The target is the flagellar protein FliT from Burkholderia: MHDGEQINHKREAIDRVWNLTKAIKAAGANRDWPEAARLVAERSPLLLAISAPQSAPEWDILRAIYDADQSIMRDAQAAQSELRQTYHGAINAVRNTEQYQRIAQS

The starting design is an antibody Fv: VH: EVQLVESGAEVKKPGSSVKVSCKASGYTYSRDAIHWVRQAPGQGLEWMGGIVPDLDVKYYAQKFQGRVTITADESTSTAYMELSSLRSEDTAVYYCARNNLLESNAMDVWGQGTTVTVSS VL: QSALTQPASVSGSLGQSVTISCTGTSSDVRKGFEVSWYQQHPGKAPNLMIYETTRASGVSNRFSGSKSGNTASLTISGLQAEDEADYYCSSYASNSRWVFGGGTKLTVL

The site is a helical surface of FliT, where nonpolar W18, I61 and A64 lie among charged residues such as D15, K22 and D60. At the start, CDR-H2 covers W18 and reaches D67, CDR-H1 and CDR-H3 meet W18 and I61, and VL contacts the stretch from A56 to R63.

Binder residues are marked VH or VL and numbered sequentially along each chain; unmarked residues belong to FliT. All structures and binding effects come from a computational model, not from measurement.

## Round 1

What does VH N105T do in CDR-H3?

Result: It is predicted to be tolerated, with no gain. The asparagine hydrogen-bonds to D60, while threonine simply rests against it, suggesting that this bond is dispensable. The start remains the working design.

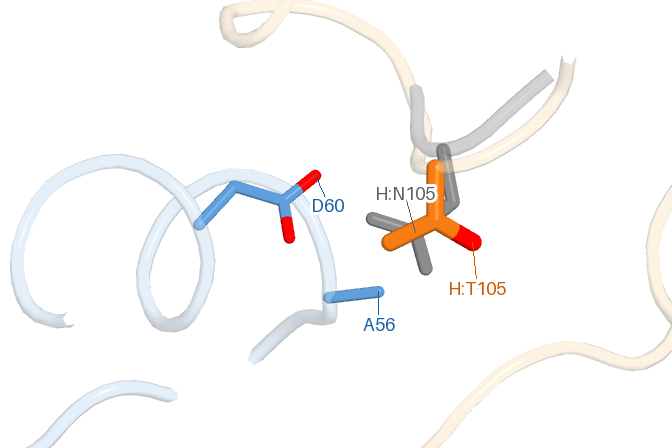
VH N105T near A56 and D60, with the old side chain gray, the new one orange and target residues blue. Here and below, any dashes link polar atoms that lie close in one sampled model; the description keeps to bonds found in a majority of the models.

## Round 2

How does VH D54E/L55Y/S104T/N105S fare across CDR-H2 and CDR-H3?

Result: The calculation disfavors it. In the working design, VH D54 bonds to W18 and K22, and VH L55 nestles among W18, T21, K22, A64, I65 and A68. Tyrosine might crowd that space, but the variant cannot be placed reliably, and no single substitution can be blamed.

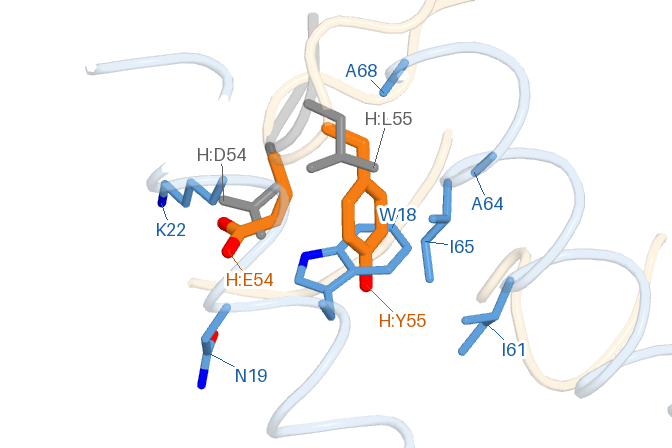
VH D54E/L55Y laid onto the earlier design's pose, near W18, K22, I65 and A68.

## Round 3

What follows from VH R31F in CDR-H1?

Result: The variant is expected to be a stronger binder. Phenylalanine gives up arginine's salt bridge to D15 but still lies against W18 and I61. The bridge from VH D54 to K22 also disappears, so better nonpolar packing probably outweighs the lost charge pairs. VH R31F enters the working design.

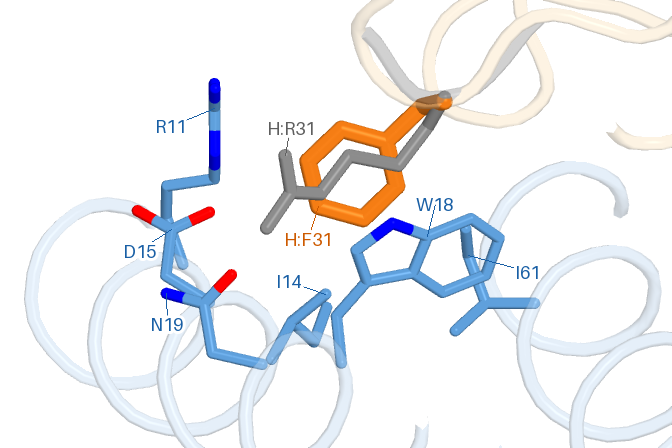
VH R31F beside D15, W18 and I61.

## Round 4

What happens when VH L101Q puts an amide in CDR-H3?

Result: This is predicted to be highly damaging. Leucine touches W18, D60 and I61, whereas glutamine loses W18. A polar group seems poorly suited to this hydrophobic patch, and gains elsewhere, including a restored bridge from VH D54 to K22, do not compensate.

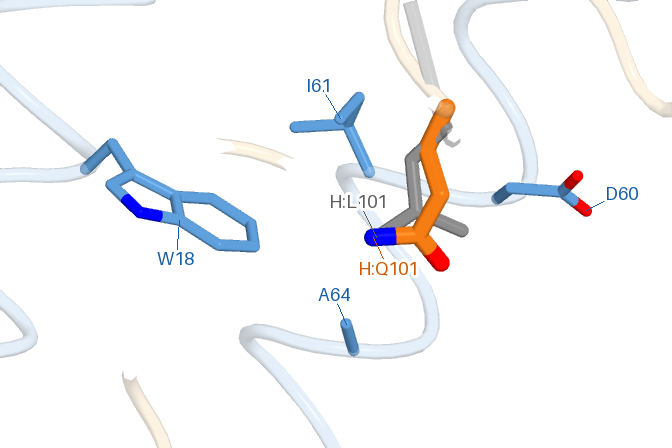
VH L101Q among W18, D60, I61 and A64.

## Round 5

How does VH L101V, a nonpolar substitution at the same position, compare with the working design?

Result: A much weaker binder is expected. The model finds no dependable pose, but the shorter, beta-branched valine plausibly cannot span W18 and I61 as leucine does. Hydrophobicity alone appears insufficient, and VH L101 stays.

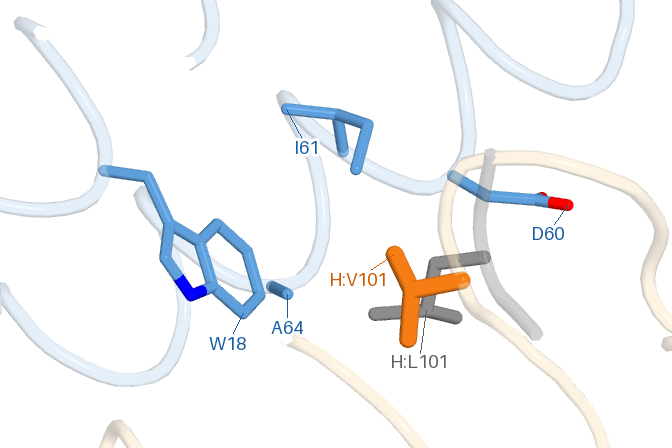
VH L101V laid onto the earlier design's pose, near W18, D60 and I61.

## Round 6

What is the effect of VH D54S in CDR-H2?

Result: It is disfavored by the calculation. Aspartate hydrogen-bonds to W18 and sits against both W18 and K22, while serine hardly reaches either. The lost contact is the likely cost, and aspartate is kept.

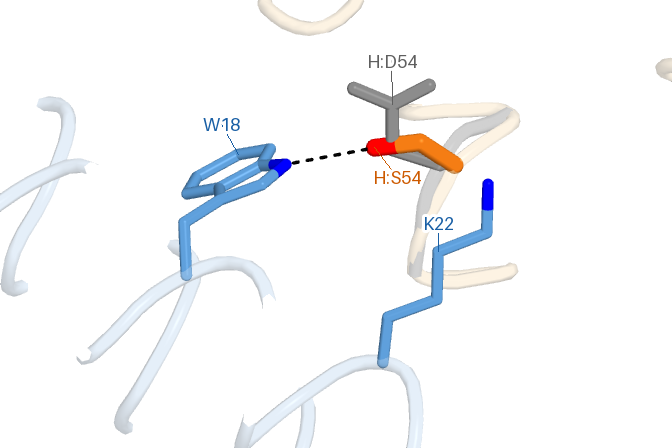
VH D54S beside W18 and K22.

## Round 7

What comes of adding a charge to CDR-H3 with VH L102R?

Result: The substitution is predicted to be advantageous. Leucine contacts R11 and I61; arginine keeps I61 and adds a salt bridge to D15, which VH F31 now touches too. Its long chain and charged tip apparently serve both surfaces well enough to offset the nearby positive charge of R11. VH L102R is carried forward.

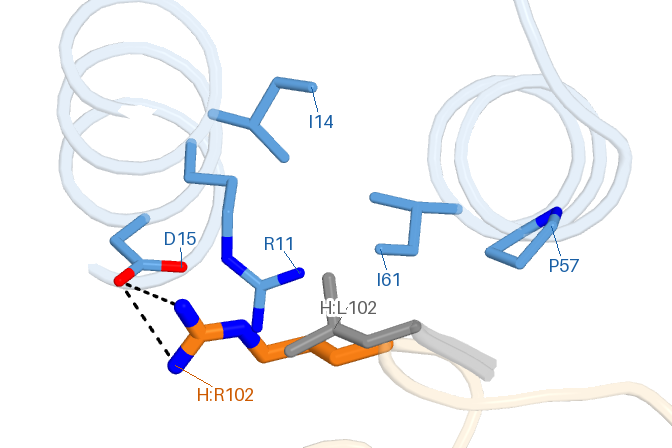
VH L102R among R11, D15 and I61.

## Round 8

How does VH N105S fare together with VL G32S/Y92R/S96F?

Result: The calculation favors the set, and all four join the working design. In CDR-L3, VL R92 forms a salt bridge with D60 where tyrosine only made contact, though it sits near the like charge of R63. VL F96 spreads over D60, R63 and A64, where serine just grazed R63. The two new serines make little or no contact.

Elsewhere, VH E103 pairs with R11 and VL R30 with D60. Added charge pairing and buried surface could both help, but the credit cannot be divided among the substitutions.

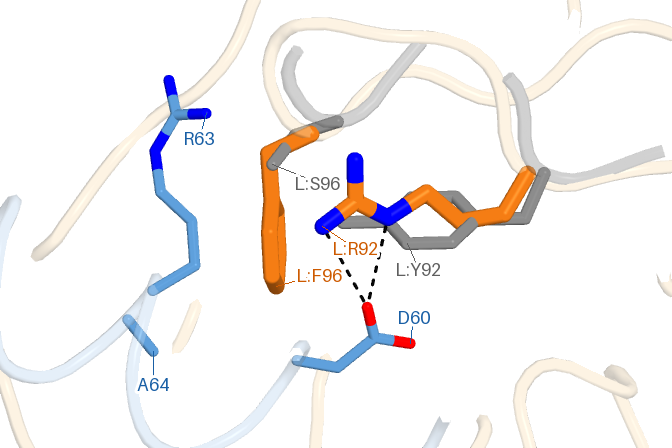
VL Y92R/S96F beside D60, R63 and A64.

## Round 9

Does the framework substitution VL Y51L matter?

Result: It is predicted to be neutral and is not adopted. Tyrosine only brushes A56, and leucine has no lasting contact. The bridge from VL R30 to D60 disappears without evident cost.

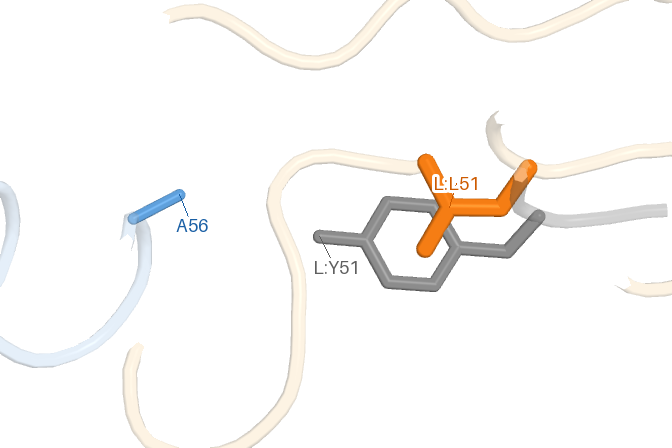
VL Y51L near A56.

## Round 10

What happens with VH F31Y/D32S/V52W plus VL F96S?

Result: The calculation strongly disfavors this combination. VH Y31 adds a hydrogen bond to D15, VH position 32 stays off the target, and VH W52 reaches A64 as well as W18. VL S96 gives up phenylalanine's broad contact, and VH E103 loses its bridge to R11. Lost CDR-L3 packing or excess bulk beside W18 could be responsible; this round cannot separate them.

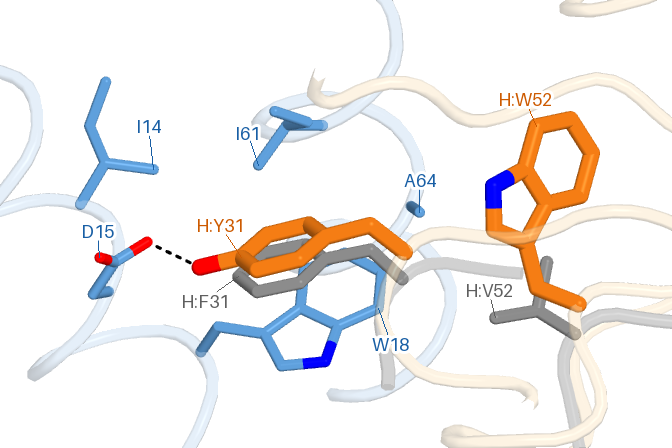
VH F31Y/V52W near D15, W18, I61 and A64.

## Round 11

What does VL R30Y change in CDR-L1?

Result: Predicted binding is about the same. Arginine touches A56 and bridges to D60, while tyrosine leans on W59, and VL E34 gains a hydrogen bond to the A56 backbone. One set of contacts seems to replace another. Arginine stays.

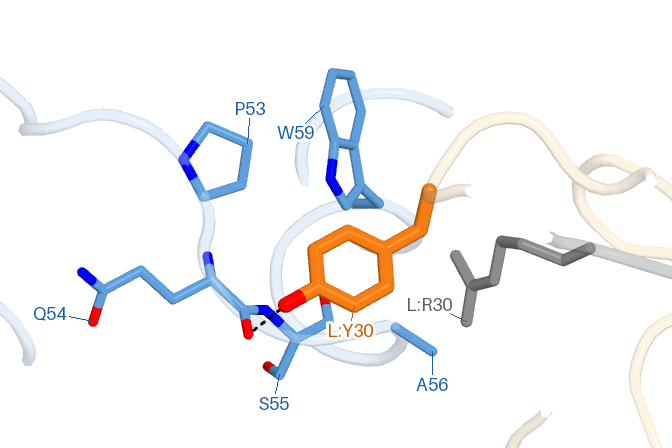
VL R30Y near A56 and W59, with the old binder laid onto the new pose.

## Round 12

How does VH F31Y behave alone?

Result: It is predicted to be tolerated, without benefit, so phenylalanine remains. The ring still meets W18 and I61, and the hydroxyl bonds to D15, while VH D54 loses its bridge to K22. By itself, this substitution does not account for the drop in round 10.

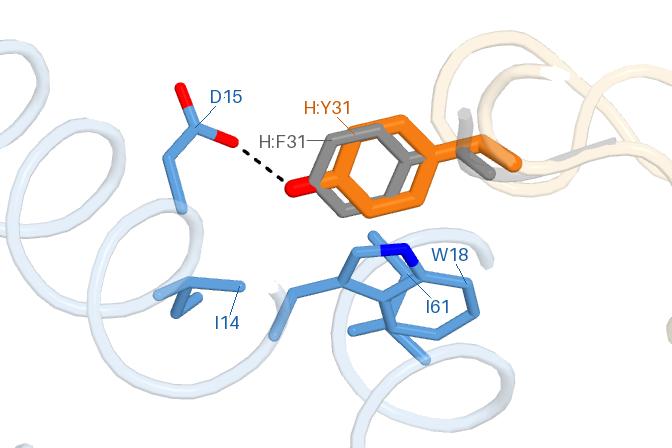
VH F31Y beside D15, W18 and I61.

## Round 13

What about a larger CDR-H3 side chain, with VH S104Y?

Result: The calculation shows no preference, and serine is kept. Both residues only skim P57, so the ring adds little contact. Neighboring VH S105 gains contact with A56 and a hydrogen bond to D60, to no apparent advantage.

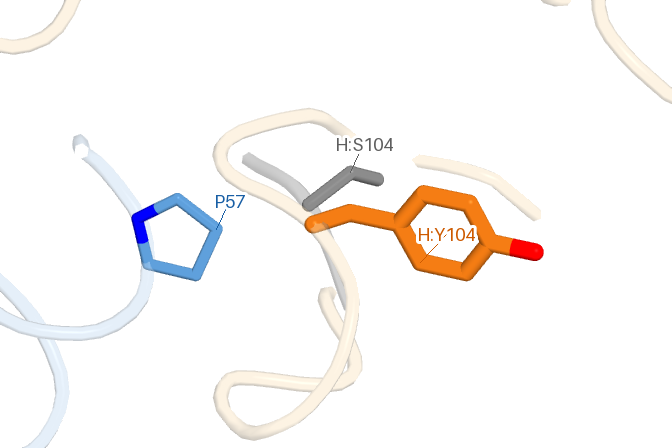
VH S104Y near P57.

## Round 14

How does the design respond to VH V52E in CDR-H2?

Result: It is expected to become a weaker binder. Both residues lie against W18, but glutamate probably pays a price for shedding water beside the indole ring. VH D54 also loses its salt bridge, and VH R102 its packing against R11 and I61. Valine stays.

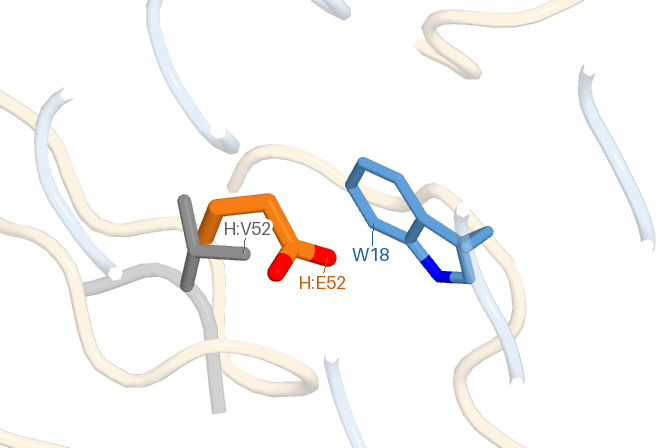
VH V52E beside W18.

## Round 15

What happens when VH D54F exchanges an acid for a ring?

Result: The exchange is predicted to be tolerated, with no gain, and is not adopted. Aspartate's hydrogen bond to W18 and bridge to K22 vanish, yet phenylalanine lies against both residues and forms a backbone hydrogen bond with K22. VH S30 now bonds to W18. These replacements may explain why phenylalanine holds up where the small serine does not.

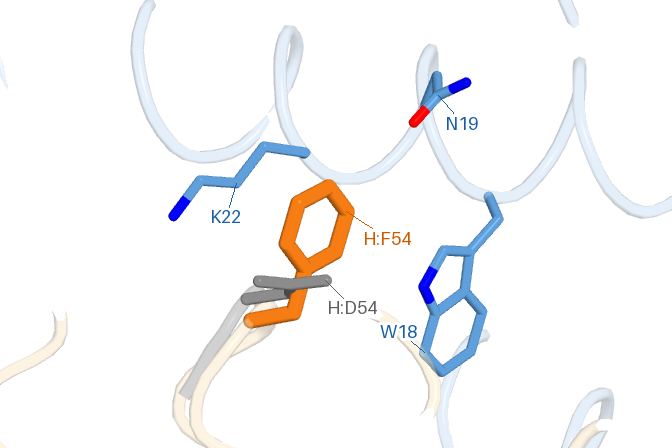
VH D54F beside W18, N19 and K22.

## Round 16

Where does VH F31K leave the design?

Result: The substitution is predicted to be damaging. Lysine forms a salt bridge with D15 and touches W18, but loses I61. Together with arginine and tyrosine, it suggests that this position gains more from an aromatic ring than from a charge pair. Phenylalanine is retained.

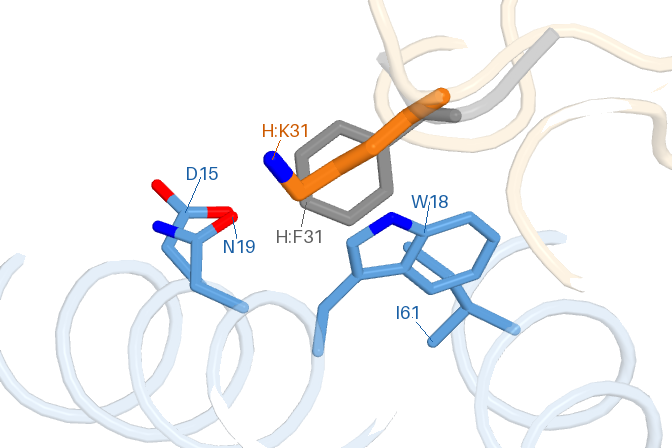
VH F31K beside D15, W18 and I61.

## Round 17

What does reversing a charge with VH D54K do?

Result: A weaker binder is expected, so aspartate stays. Lysine still touches W18 and K22 but makes neither of aspartate's bonds. Since neutral phenylalanine is tolerated, placing a positive charge beside K22 is a likely part of the cost.

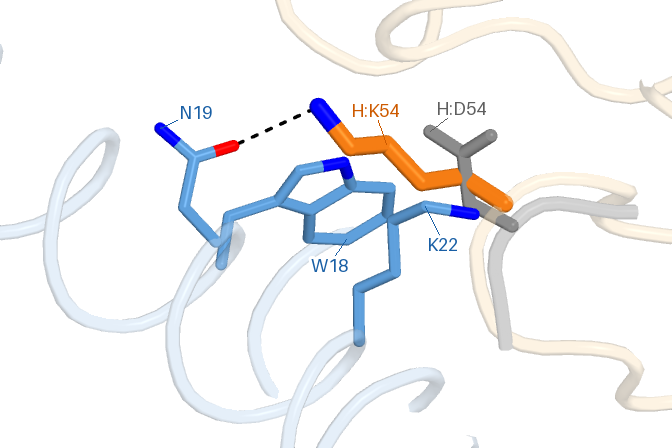
VH D54K beside W18, N19 and K22.

## Round 18

What follows when VL Y51G removes a framework side chain?

Result: The removal is predicted to be neutral, and the working design is unchanged. Glycine, like leucine, forfeits only a glancing touch on A56, consistent with a position at the edge of the interface.

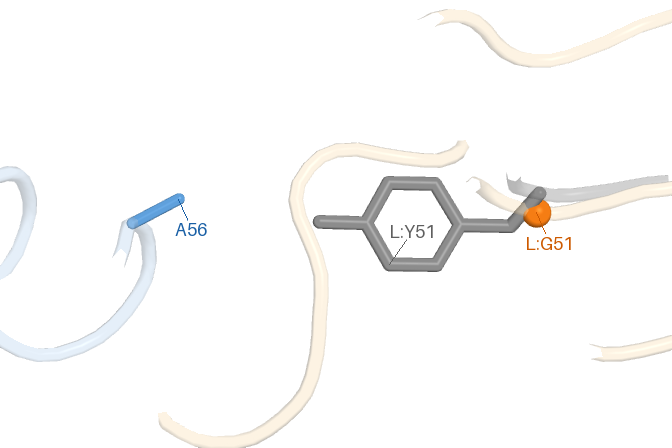
VL Y51G near A56.

## The final design

The best design comes from round 8 and carries VH R31F/L102R/N105S and VL G32S/Y92R/S96F. It is expected to be a much stronger binder than the start, and its interface is modelled with confidence.

Its sequence is: VH: EVQLVESGAEVKKPGSSVKVSCKASGYTYSFDAIHWVRQAPGQGLEWMGGIVPDLDVKYYAQKFQGRVTITADESTSTAYMELSSLRSEDTAVYYCARNNLRESSAMDVWGQGTTVTVSS VL: QSALTQPASVSGSLGQSVTISCTGTSSDVRKSFEVSWYQQHPGKAPNLMIYETTRASGVSNRFSGSKSGNTASLTISGLQAEDEADYYCSSRASNFRWVFGGGTKLTVL

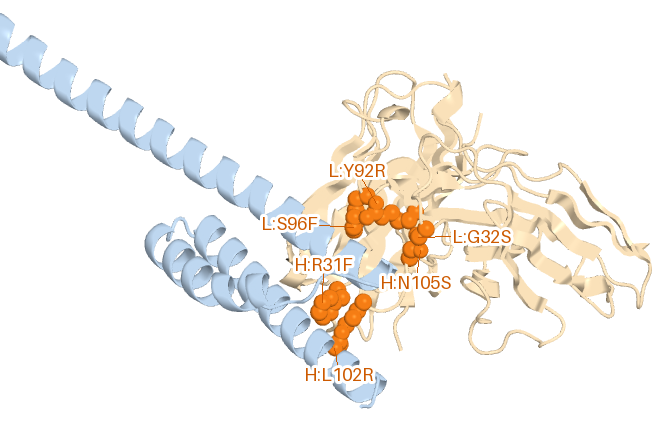
The final complex, with FliT pale blue, the binder pale orange and side chains that differ from the start as orange spheres.

## What FliT wants from a binder

The predictions favor a closely fitted nonpolar center over W18 and I61: an aromatic ring at VH 31, valine at VH 52 and, above all, leucine at VH 101. VH 54 does best with a side chain that reaches W18 and K22 without a positive charge, such as aspartate or phenylalanine. VH L55, V57 and Y59 extend the interface toward D67 and A68, though none is varied alone.

Around this center, the calculation favors arginine at VH 102, facing D15. Arginine at VL 92 and phenylalanine at VL 96, both meeting D60, are favored as part of a group. VH 104, VH 105, VL 30 and VL 51 are indifferent to the single substitutions tried.

The predictions argue against glutamine or valine at VH 101, a positive charge at VH 31, an acid at VH 52, and serine or lysine at VH 54. They favor a new salt bridge when it leaves the nonpolar packing around W18 and I61 intact.